Biochemist: A phenylalanine stands out in a loop of our target, an anti-sigma factor antagonist from Streptomycetaceae. How does the 63-residue minibinder sit around it?

The target sequence is: MARATVFALRGELDHHSAVQLAEAADAALAGPRLQPLLVIDCADLDFCDSTGISTLVTIHQRLSARGGVLRLAAVPGSVARVFGLTGLDQAIGVFATAQRALADTLHPPTGDIPSSAPAARERQVEGR

The starting binder is: PSPLFRLFLAAIEAGDVQAANEYLILIVSLSDDPELVREAGEKFNKFYDENKKDYKPLKISVN

Co-folded model of the target and the binder:
Amino acid sequence: MARATVFALRGELDHHSAVQLAEAADAALAGPRLQPLLVIDCADLDFCDSTGISTLVTIHQRLSARGGVLRLAAVPGSVARVFGLTGLDQAIGVFATAQRALADTLHPPTGDIPSSAPAARERQVEGR
Amino acid sequence: PSPLFRLFLAAIEAGDVQAANEYLILIVSLSDDPELVREAGEKFNKFYDENKKDYKPLKISVN
Repeated sequence: MARATVFALRGELDHHSAVQLAEAADAALAGPRLQPLLVIDCADLDFCDSTGISTLVTIHQRLSARGGVLRLAAVPGSVARVFGLTGLDQAIGVFATAQRALADTLHPPTGDIPSSAPAARERQVEGR
Repeated sequence: PSPLFRLFLAAIEAGDVQAANEYLILIVSLSDDPELVREAGEKFNKFYDENKKDYKPLKISVN
């Protein structure tokens, strides 16, 4: 089983408190055991401002540089919207629940269609 | 000024922290004008600090 760390957030992630999250993430990165997956669970988070979002992106960049992965769970609608508009959700997985974010580590996706099948099949078909 | 910045300022004038926050998030994420982003951020932080009635500290549970 891949190892994962879960940060369950409560209260407000804002320009006063974002450093607290950044320091917690840095501590997880500095440990003698690098965790390949960090899930930040926002289900009980009451507020997130633009500083909070920037901190999440910075955490993603630091984890990625060390071969780790950041996933987000139950983010506020405003965060999810901006991630969709900017394409950040292509780099940072966003999940409805922490359980789903953890399960995706355990069951690597085969569901996204890679390249292949329709084009290959069409080449097989029919004489002219 | 940009339409997002005008909506942001109107939300501040109305005392609407949630709306101002949502407009600022969009400004920071979509604008290519770093001075506008800096100005909007400073203005929001002052407005937020002056209008926040109930502070809920961030708590992080690690498992």

Structural biologist: Every structure and outcome here is a computed prediction, with nothing measured at the bench. The binder's second and third helices flank that residue, target Phe47, while its tail runs along a target loop and pairs with a target strand.

Biochemist: In the first round, is Asn45→His/Ser61→Glu/Val62→Ala harmful or helpful?

Structural biologist: Harmful, the prediction suggests. In the binder's third helix, His45 still touches target His15 but lacks asparagine's hydrogen bond, and binder Tyr48 lets go of target Asp14 and His15. In the tail, Glu61 adds a salt bridge to target Arg10, and Ala62 stays against target Phe7. No single edit can be blamed.

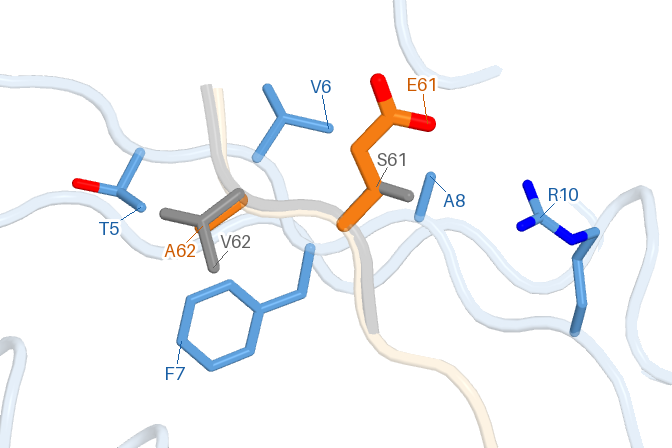
Ser61→Glu/Val62→Ala near target Phe7, Ala8 and Arg10, with old side chains gray, new ones orange and target residues blue. Dashes in these pictures mark polar contacts in a single prediction; the discussion ignores those that don't recur across predictions.

Biochemist: What would you expect Asn45→Ser/Lys56→Arg/Leu58→Thr to do to binding, if anything?

Structural biologist: Probably weaken it greatly. The variant cannot be placed reliably, so its contacts are unknown. Besides Asn45, the edits replace binder loop residues Lys56, which pairs with target Asp46, and Leu58, which nestles among target Glu12, Leu13, Ser17 and Gln20.

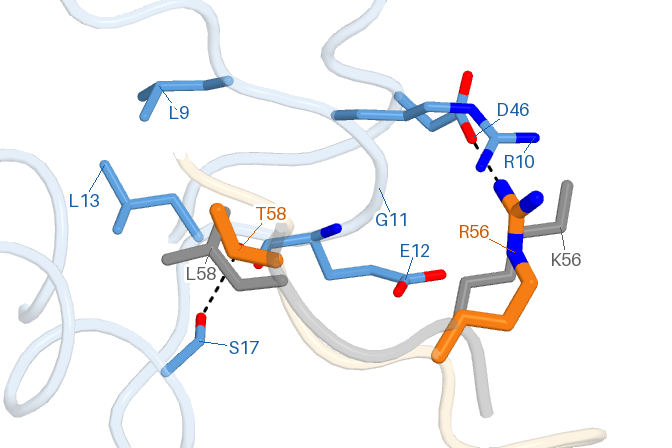
Lys56→Arg/Leu58→Thr near target Glu12, Leu13, Ser17 and Asp46.

Biochemist: Is binding impaired by Glu22→Ala?

Structural biologist: Yes, it is predicted to be. Glu22, in the binder's second helix, rests against target Ser78, whereas alanine only grazes target Leu85. Binder Lys56 also fits less closely against target Asp46. Alanine may simply be too short here.

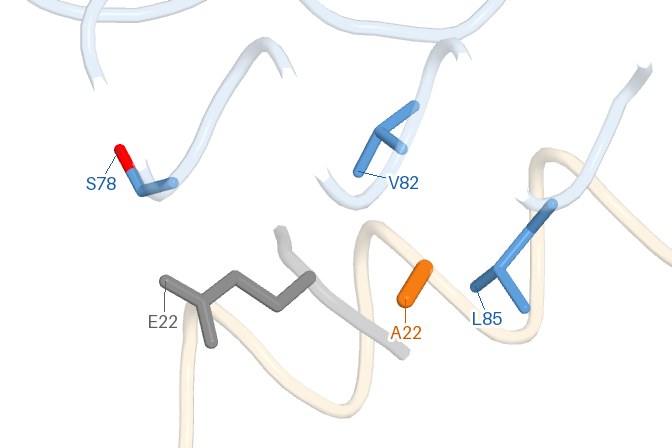
Glu22→Ala near target Ser78, Val82 and Leu85.

Biochemist: Does Tyr48→Trp/Ile60→Thr/Val62→Lys help or harm?

Structural biologist: It harms badly in the prediction, and no dependable complex emerges. Binder Tyr48 normally hydrogen-bonds to target Glu12 and Asp14 and leans on Phe47, while binder Ile60 and Val62 cover a greasy patch around target Phe7. Tryptophan lacks the hydroxyl, and threonine and lysine are more polar than what they replace, so any of them could contribute.

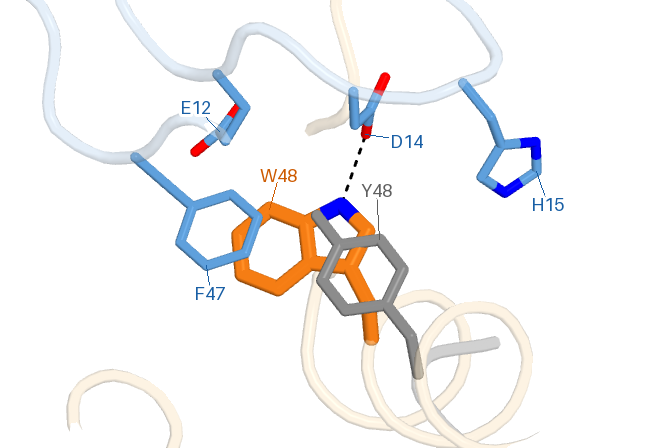
Tyr48→Trp near target Glu12, Asp14, His15 and Phe47.

Biochemist: How would you expect Asn45→Leu/Tyr55→His/Lys56→Asn to affect binding?

Structural biologist: It would probably weaken it. Leu45 touches target His15 but cannot hydrogen-bond to it. Asn56 trades the salt bridge with target Asp46 for a hydrogen bond, and His55, like the tyrosine, only brushes the target. Binder Tyr48 also loses its hydrogen bond to target Glu12. Poorer polar pairing is a plausible cause.

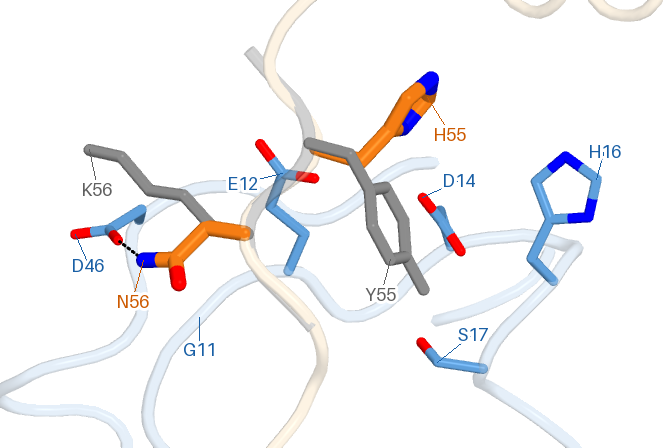
Tyr55→His/Lys56→Asn near target Glu12, Asp14 and Asp46.

Biochemist: Does Asn45→Phe alone impair binding?

Structural biologist: Yes, predicted binding is impaired. The ring meets target His15 without the hydrogen bond, and binder Tyr48 eases away from target Asp14, though binder Leu26 gains contact with target Val82. Histidine and leucine lose the same bond, which suggests that merely touching His15 is not enough.

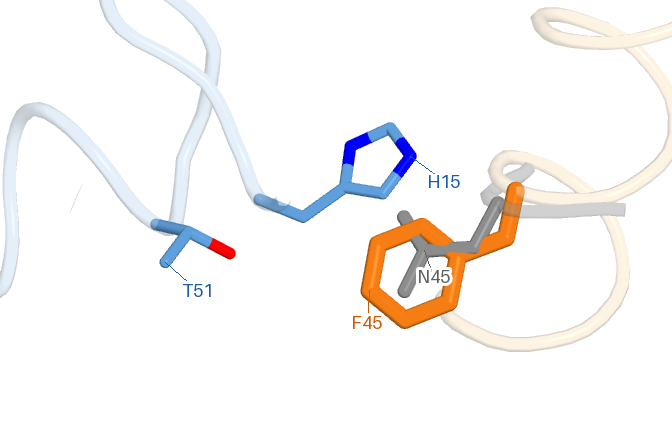
Asn45→Phe near target His15 and Thr51.

Biochemist: Is Asn21→His harmful or helpful?

Structural biologist: Very harmful, by the prediction, which finds no convincing placement. Asn21, in the binder's second helix, lies against target Phe47 and Asp49 and hydrogen-bonds to the backbone of target Cys48. A bulkier ring probably cannot reproduce that close fit.

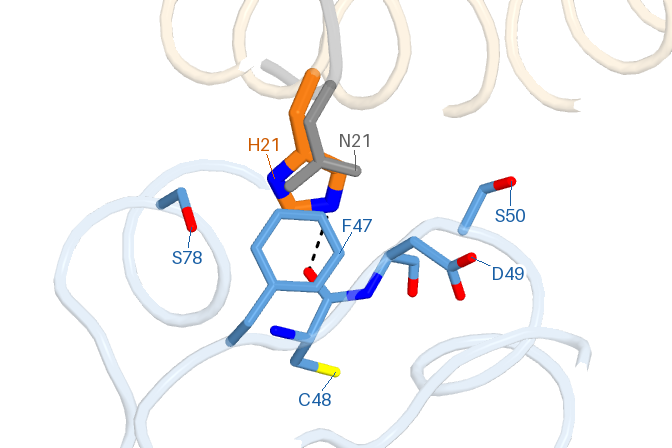
Asn21→His near target Phe47, Cys48 and Asp49.

Biochemist: What should Phe44→Trp/Asp54→Pro/Pro57→Gly do to binding strength?

Structural biologist: I expect it to fall sharply. Trp44, in the third helix, engages target Phe47 and Asp49 more closely and hydrogen-bonds to the latter. In the binder loop, Pro54 loses a faint contact with target Glu12, and Gly57 gains backbone hydrogen bonds to that residue while binder Lys56 and Tyr48 lose their bonds to it. Moving a proline and adding a flexible glycine may distort the loop, but the edits are not separated.

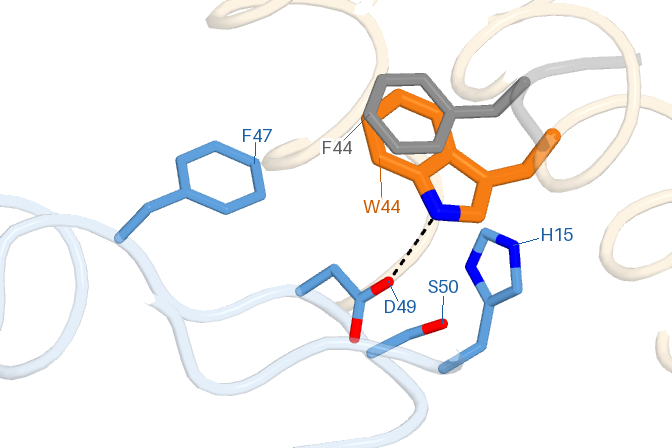
Phe44→Trp near target His15, Phe47 and Asp49.

Biochemist: Is binding impaired by Ser29→Pro/Lys52→Arg/Leu58→Gln?

Structural biologist: Yes, severely, as modelled. Arg52 keeps the salt bridge to target Glu12 and adds one to Asp14. Gln58 hydrogen-bonds to target Glu12 and Ser17 but gives up leucine's contacts with target Leu13 and Gln20. Pro29 has no stable partner and may disturb the second helix, where binder Val28 leaves target Ser50. The new polar bonds apparently do not compensate.

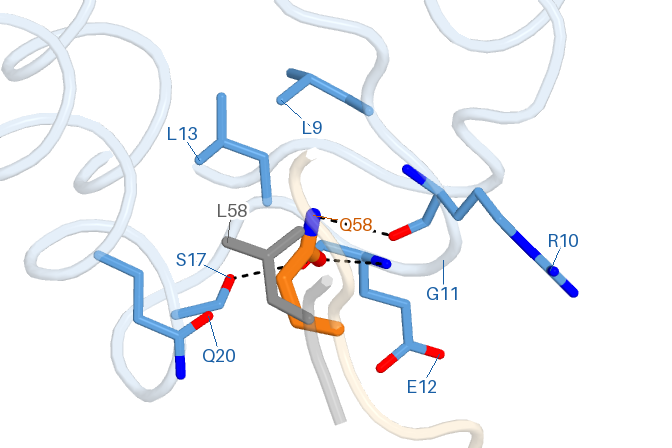
Leu58→Gln near target Glu12, Leu13, Ser17 and Gln20.

Biochemist: Would Ile25→Arg hurt or help?

Structural biologist: It is predicted to hurt a great deal. Ile25, in the second helix, fits among target Asp49, Ser50, Ile53 and Val82. Arginine still reaches the last two and hydrogen-bonds to target Ser78 and the Cys48 backbone, but leaves Asp49 and Ser50. This partly hydrophobic hollow seems to prefer a compact, uncharged side chain.

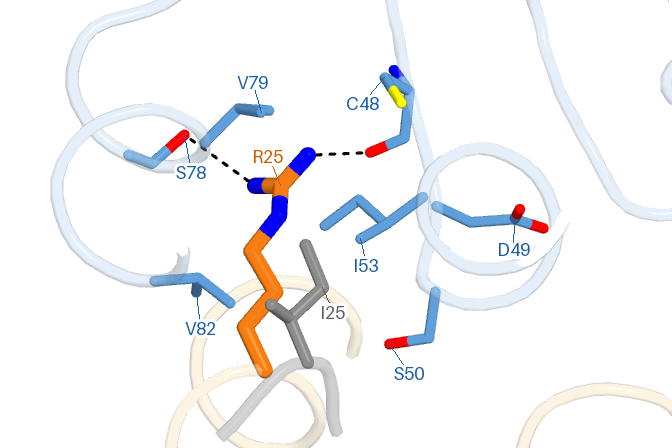
Ile25→Arg near target Cys48, Ile53, Ser78 and Val82.

Biochemist: What effect, if any, do you expect from Leu58→Lys?

Structural biologist: Probably much weaker binding, with no trustworthy arrangement to inspect. Leucine's seat beside target Leu13 and Gln20 presumably suits a branched hydrocarbon better than a charge. The threonine and glutamine variants agree, and this round isolates the position.

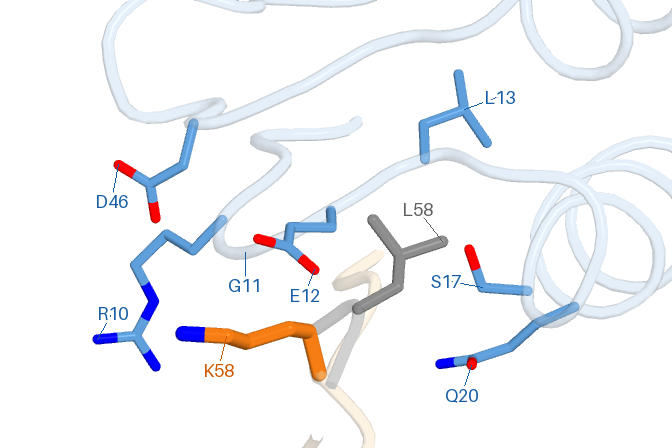
Leu58→Lys, with the variant laid onto the earlier design's pose, near target Glu12, Leu13, Ser17 and Gln20.

Biochemist: Does Asp49→Ser in the binder impair binding?

Structural biologist: Yes, according to the prediction. This third-helix aspartate hydrogen-bonds to target His15 and His16, while serine holds on to nothing. Neighbouring binder Tyr48 also loses target Asp14 and His15. The histidines appear to need the carboxylate's reach or charge.

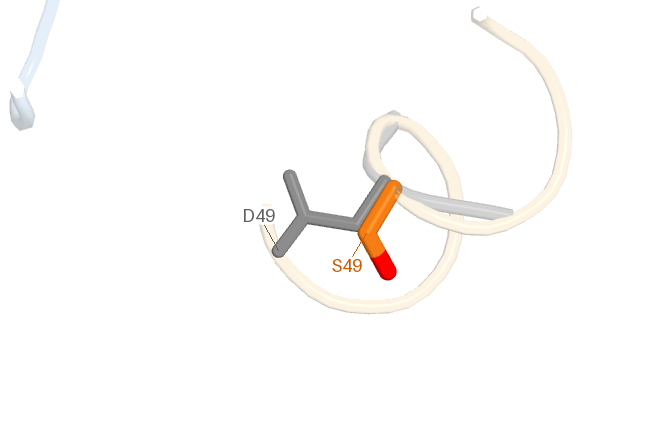
Binder Asp49→Ser, with the old binder laid onto the new pose and no target residue near enough to draw.

Biochemist: Is Leu24→Val/Gly41→Arg/Lys56→Arg harmful or helpful?

Structural biologist: Helpful, the prediction suggests, and this variant replaces the starting design as the parent sequence. Where glycine has no lasting contact, Arg41 reaches from the third helix to hydrogen-bond with target Ser50 and Ser54. The shorter Val24 withdraws from Ser50, perhaps making room. Arg56 preserves the salt bridge to target Asp46 and the backbone pairing with target Glu12. Arg41 is a tempting explanation, but the credit belongs to the set.

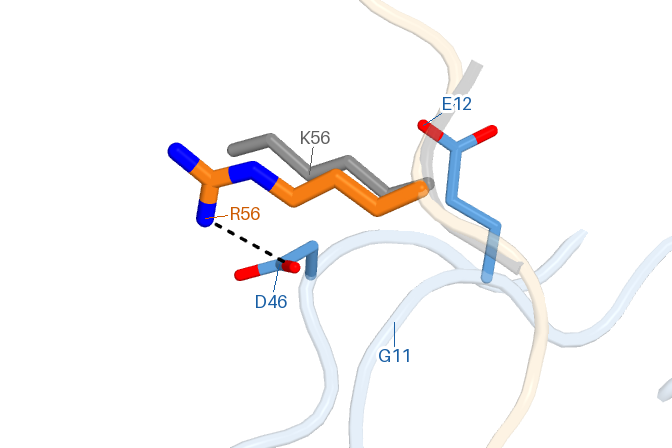
Lys56→Arg near target Gly11, Glu12 and Asp46.

Biochemist: On that parent sequence, what would you expect from Arg41→Gln/Ile60→Ala/Asn63→Val?

Structural biologist: Probably far weaker binding. Gln41 bonds to target Ser50 but misses Ser54. Ala60 only skims the surface where isoleucine fits against target Phe7, Leu9, Gln20 and Leu21. Val63 retains the backbone bond to target Val6. Uncovering the hydrophobic patch may be costly, though the loss at position 41 could matter too.

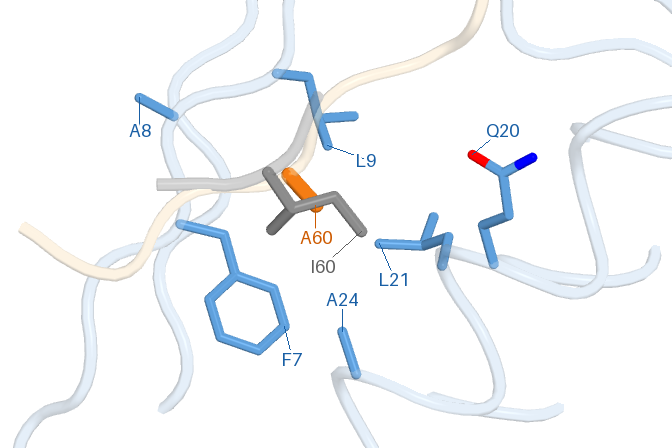
Ile60→Ala near target Phe7, Leu9, Gln20 and Leu21.

Biochemist: Is binding impaired by Ser29→Phe?

Structural biologist: Not at all; it is predicted to be enhanced, and the edit joins the parent sequence. Serine touches only target Val82, whereas the ring also spreads over target Ser50, Ile53 and Ser54. Covering more of this surface beside binder Ile25 probably outweighs the loss of binder Lys52's salt bridge to target Glu12.

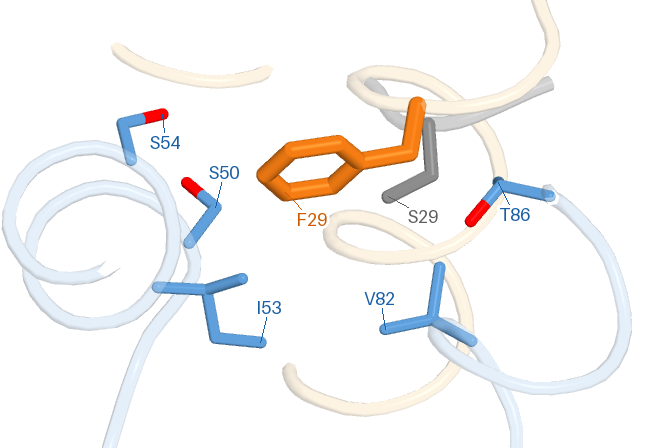
Ser29→Phe near target Ser50, Ile53, Ser54 and Val82.

Biochemist: Is Lys52→Arg harmful or helpful?

Structural biologist: Neither, apparently: predicted binding is about the same, so the parent sequence keeps lysine. In this binder loop, arginine turns a glancing contact with target His16 into a hydrogen bond. The contacts do not explain why that brings no clear gain.

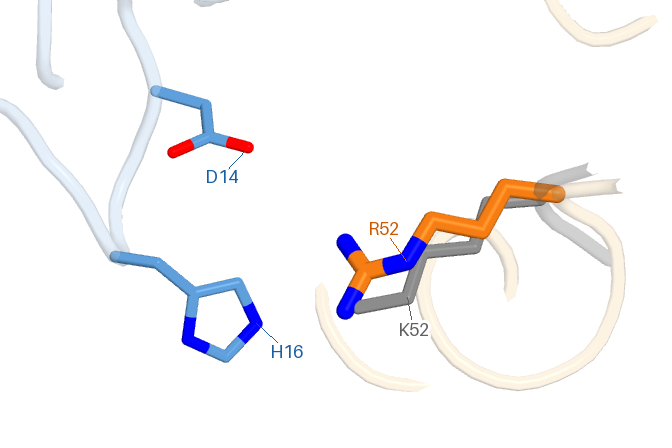
Lys52→Arg near target Asp14 and His16.

Biochemist: Which design comes out best overall?

Structural biologist: The predictions favor the one carrying Leu24→Val/Ser29→Phe/Gly41→Arg/Lys56→Arg. It improves on the start, and its interface is modelled with confidence.

Its sequence is: PSPLFRLFLAAIEAGDVQAANEYVILIVFLSDDPELVREAREKFNKFYDENKKDYRPLKISVN

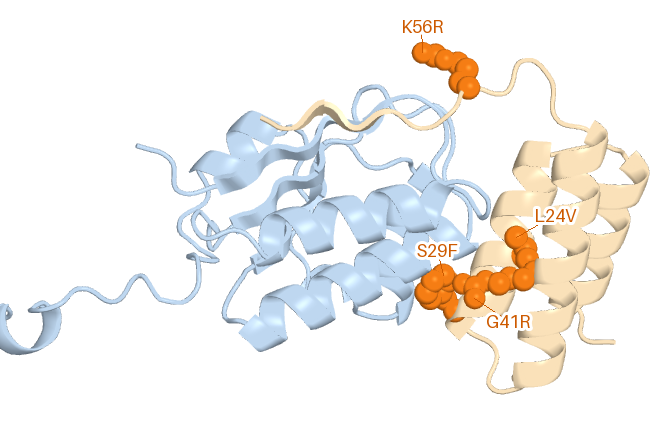
The whole final complex, with the target pale blue, the binder pale orange and side chains that differ from the start as orange spheres.

Biochemist: So what does this target want from a binder?

Structural biologist: The predictions favor hydrophobic cover framed by well-placed polar groups. Binder Ile25 and an aromatic ring at 29 cover target Ile53 and Val82. Binder Leu58 sits by target Leu13 and leads into a strand that pairs with the target's backbone and lays Ile60 over target Phe7, Leu9 and Leu21, though Ile60 is never edited alone.

Among polar residues, they favor binder Asn21 at the target Cys48 backbone, binder Asn45 and Asp49 at the target histidines, and glutamate over alanine at binder position 22. Combined edits lend weaker support to binder Tyr48 beside target Phe47, Arg41 at target Ser50 and Ser54, and a positive charge at 56 facing target Asp46.

They disfavor positive charges at binder positions 25 and 58, rings in place of the asparagines at 21 and 45, serine at 49, and possibly new prolines in the second helix or the loop. An added hydrogen bond or salt bridge seems a poor trade whenever it costs a close hydrophobic fit.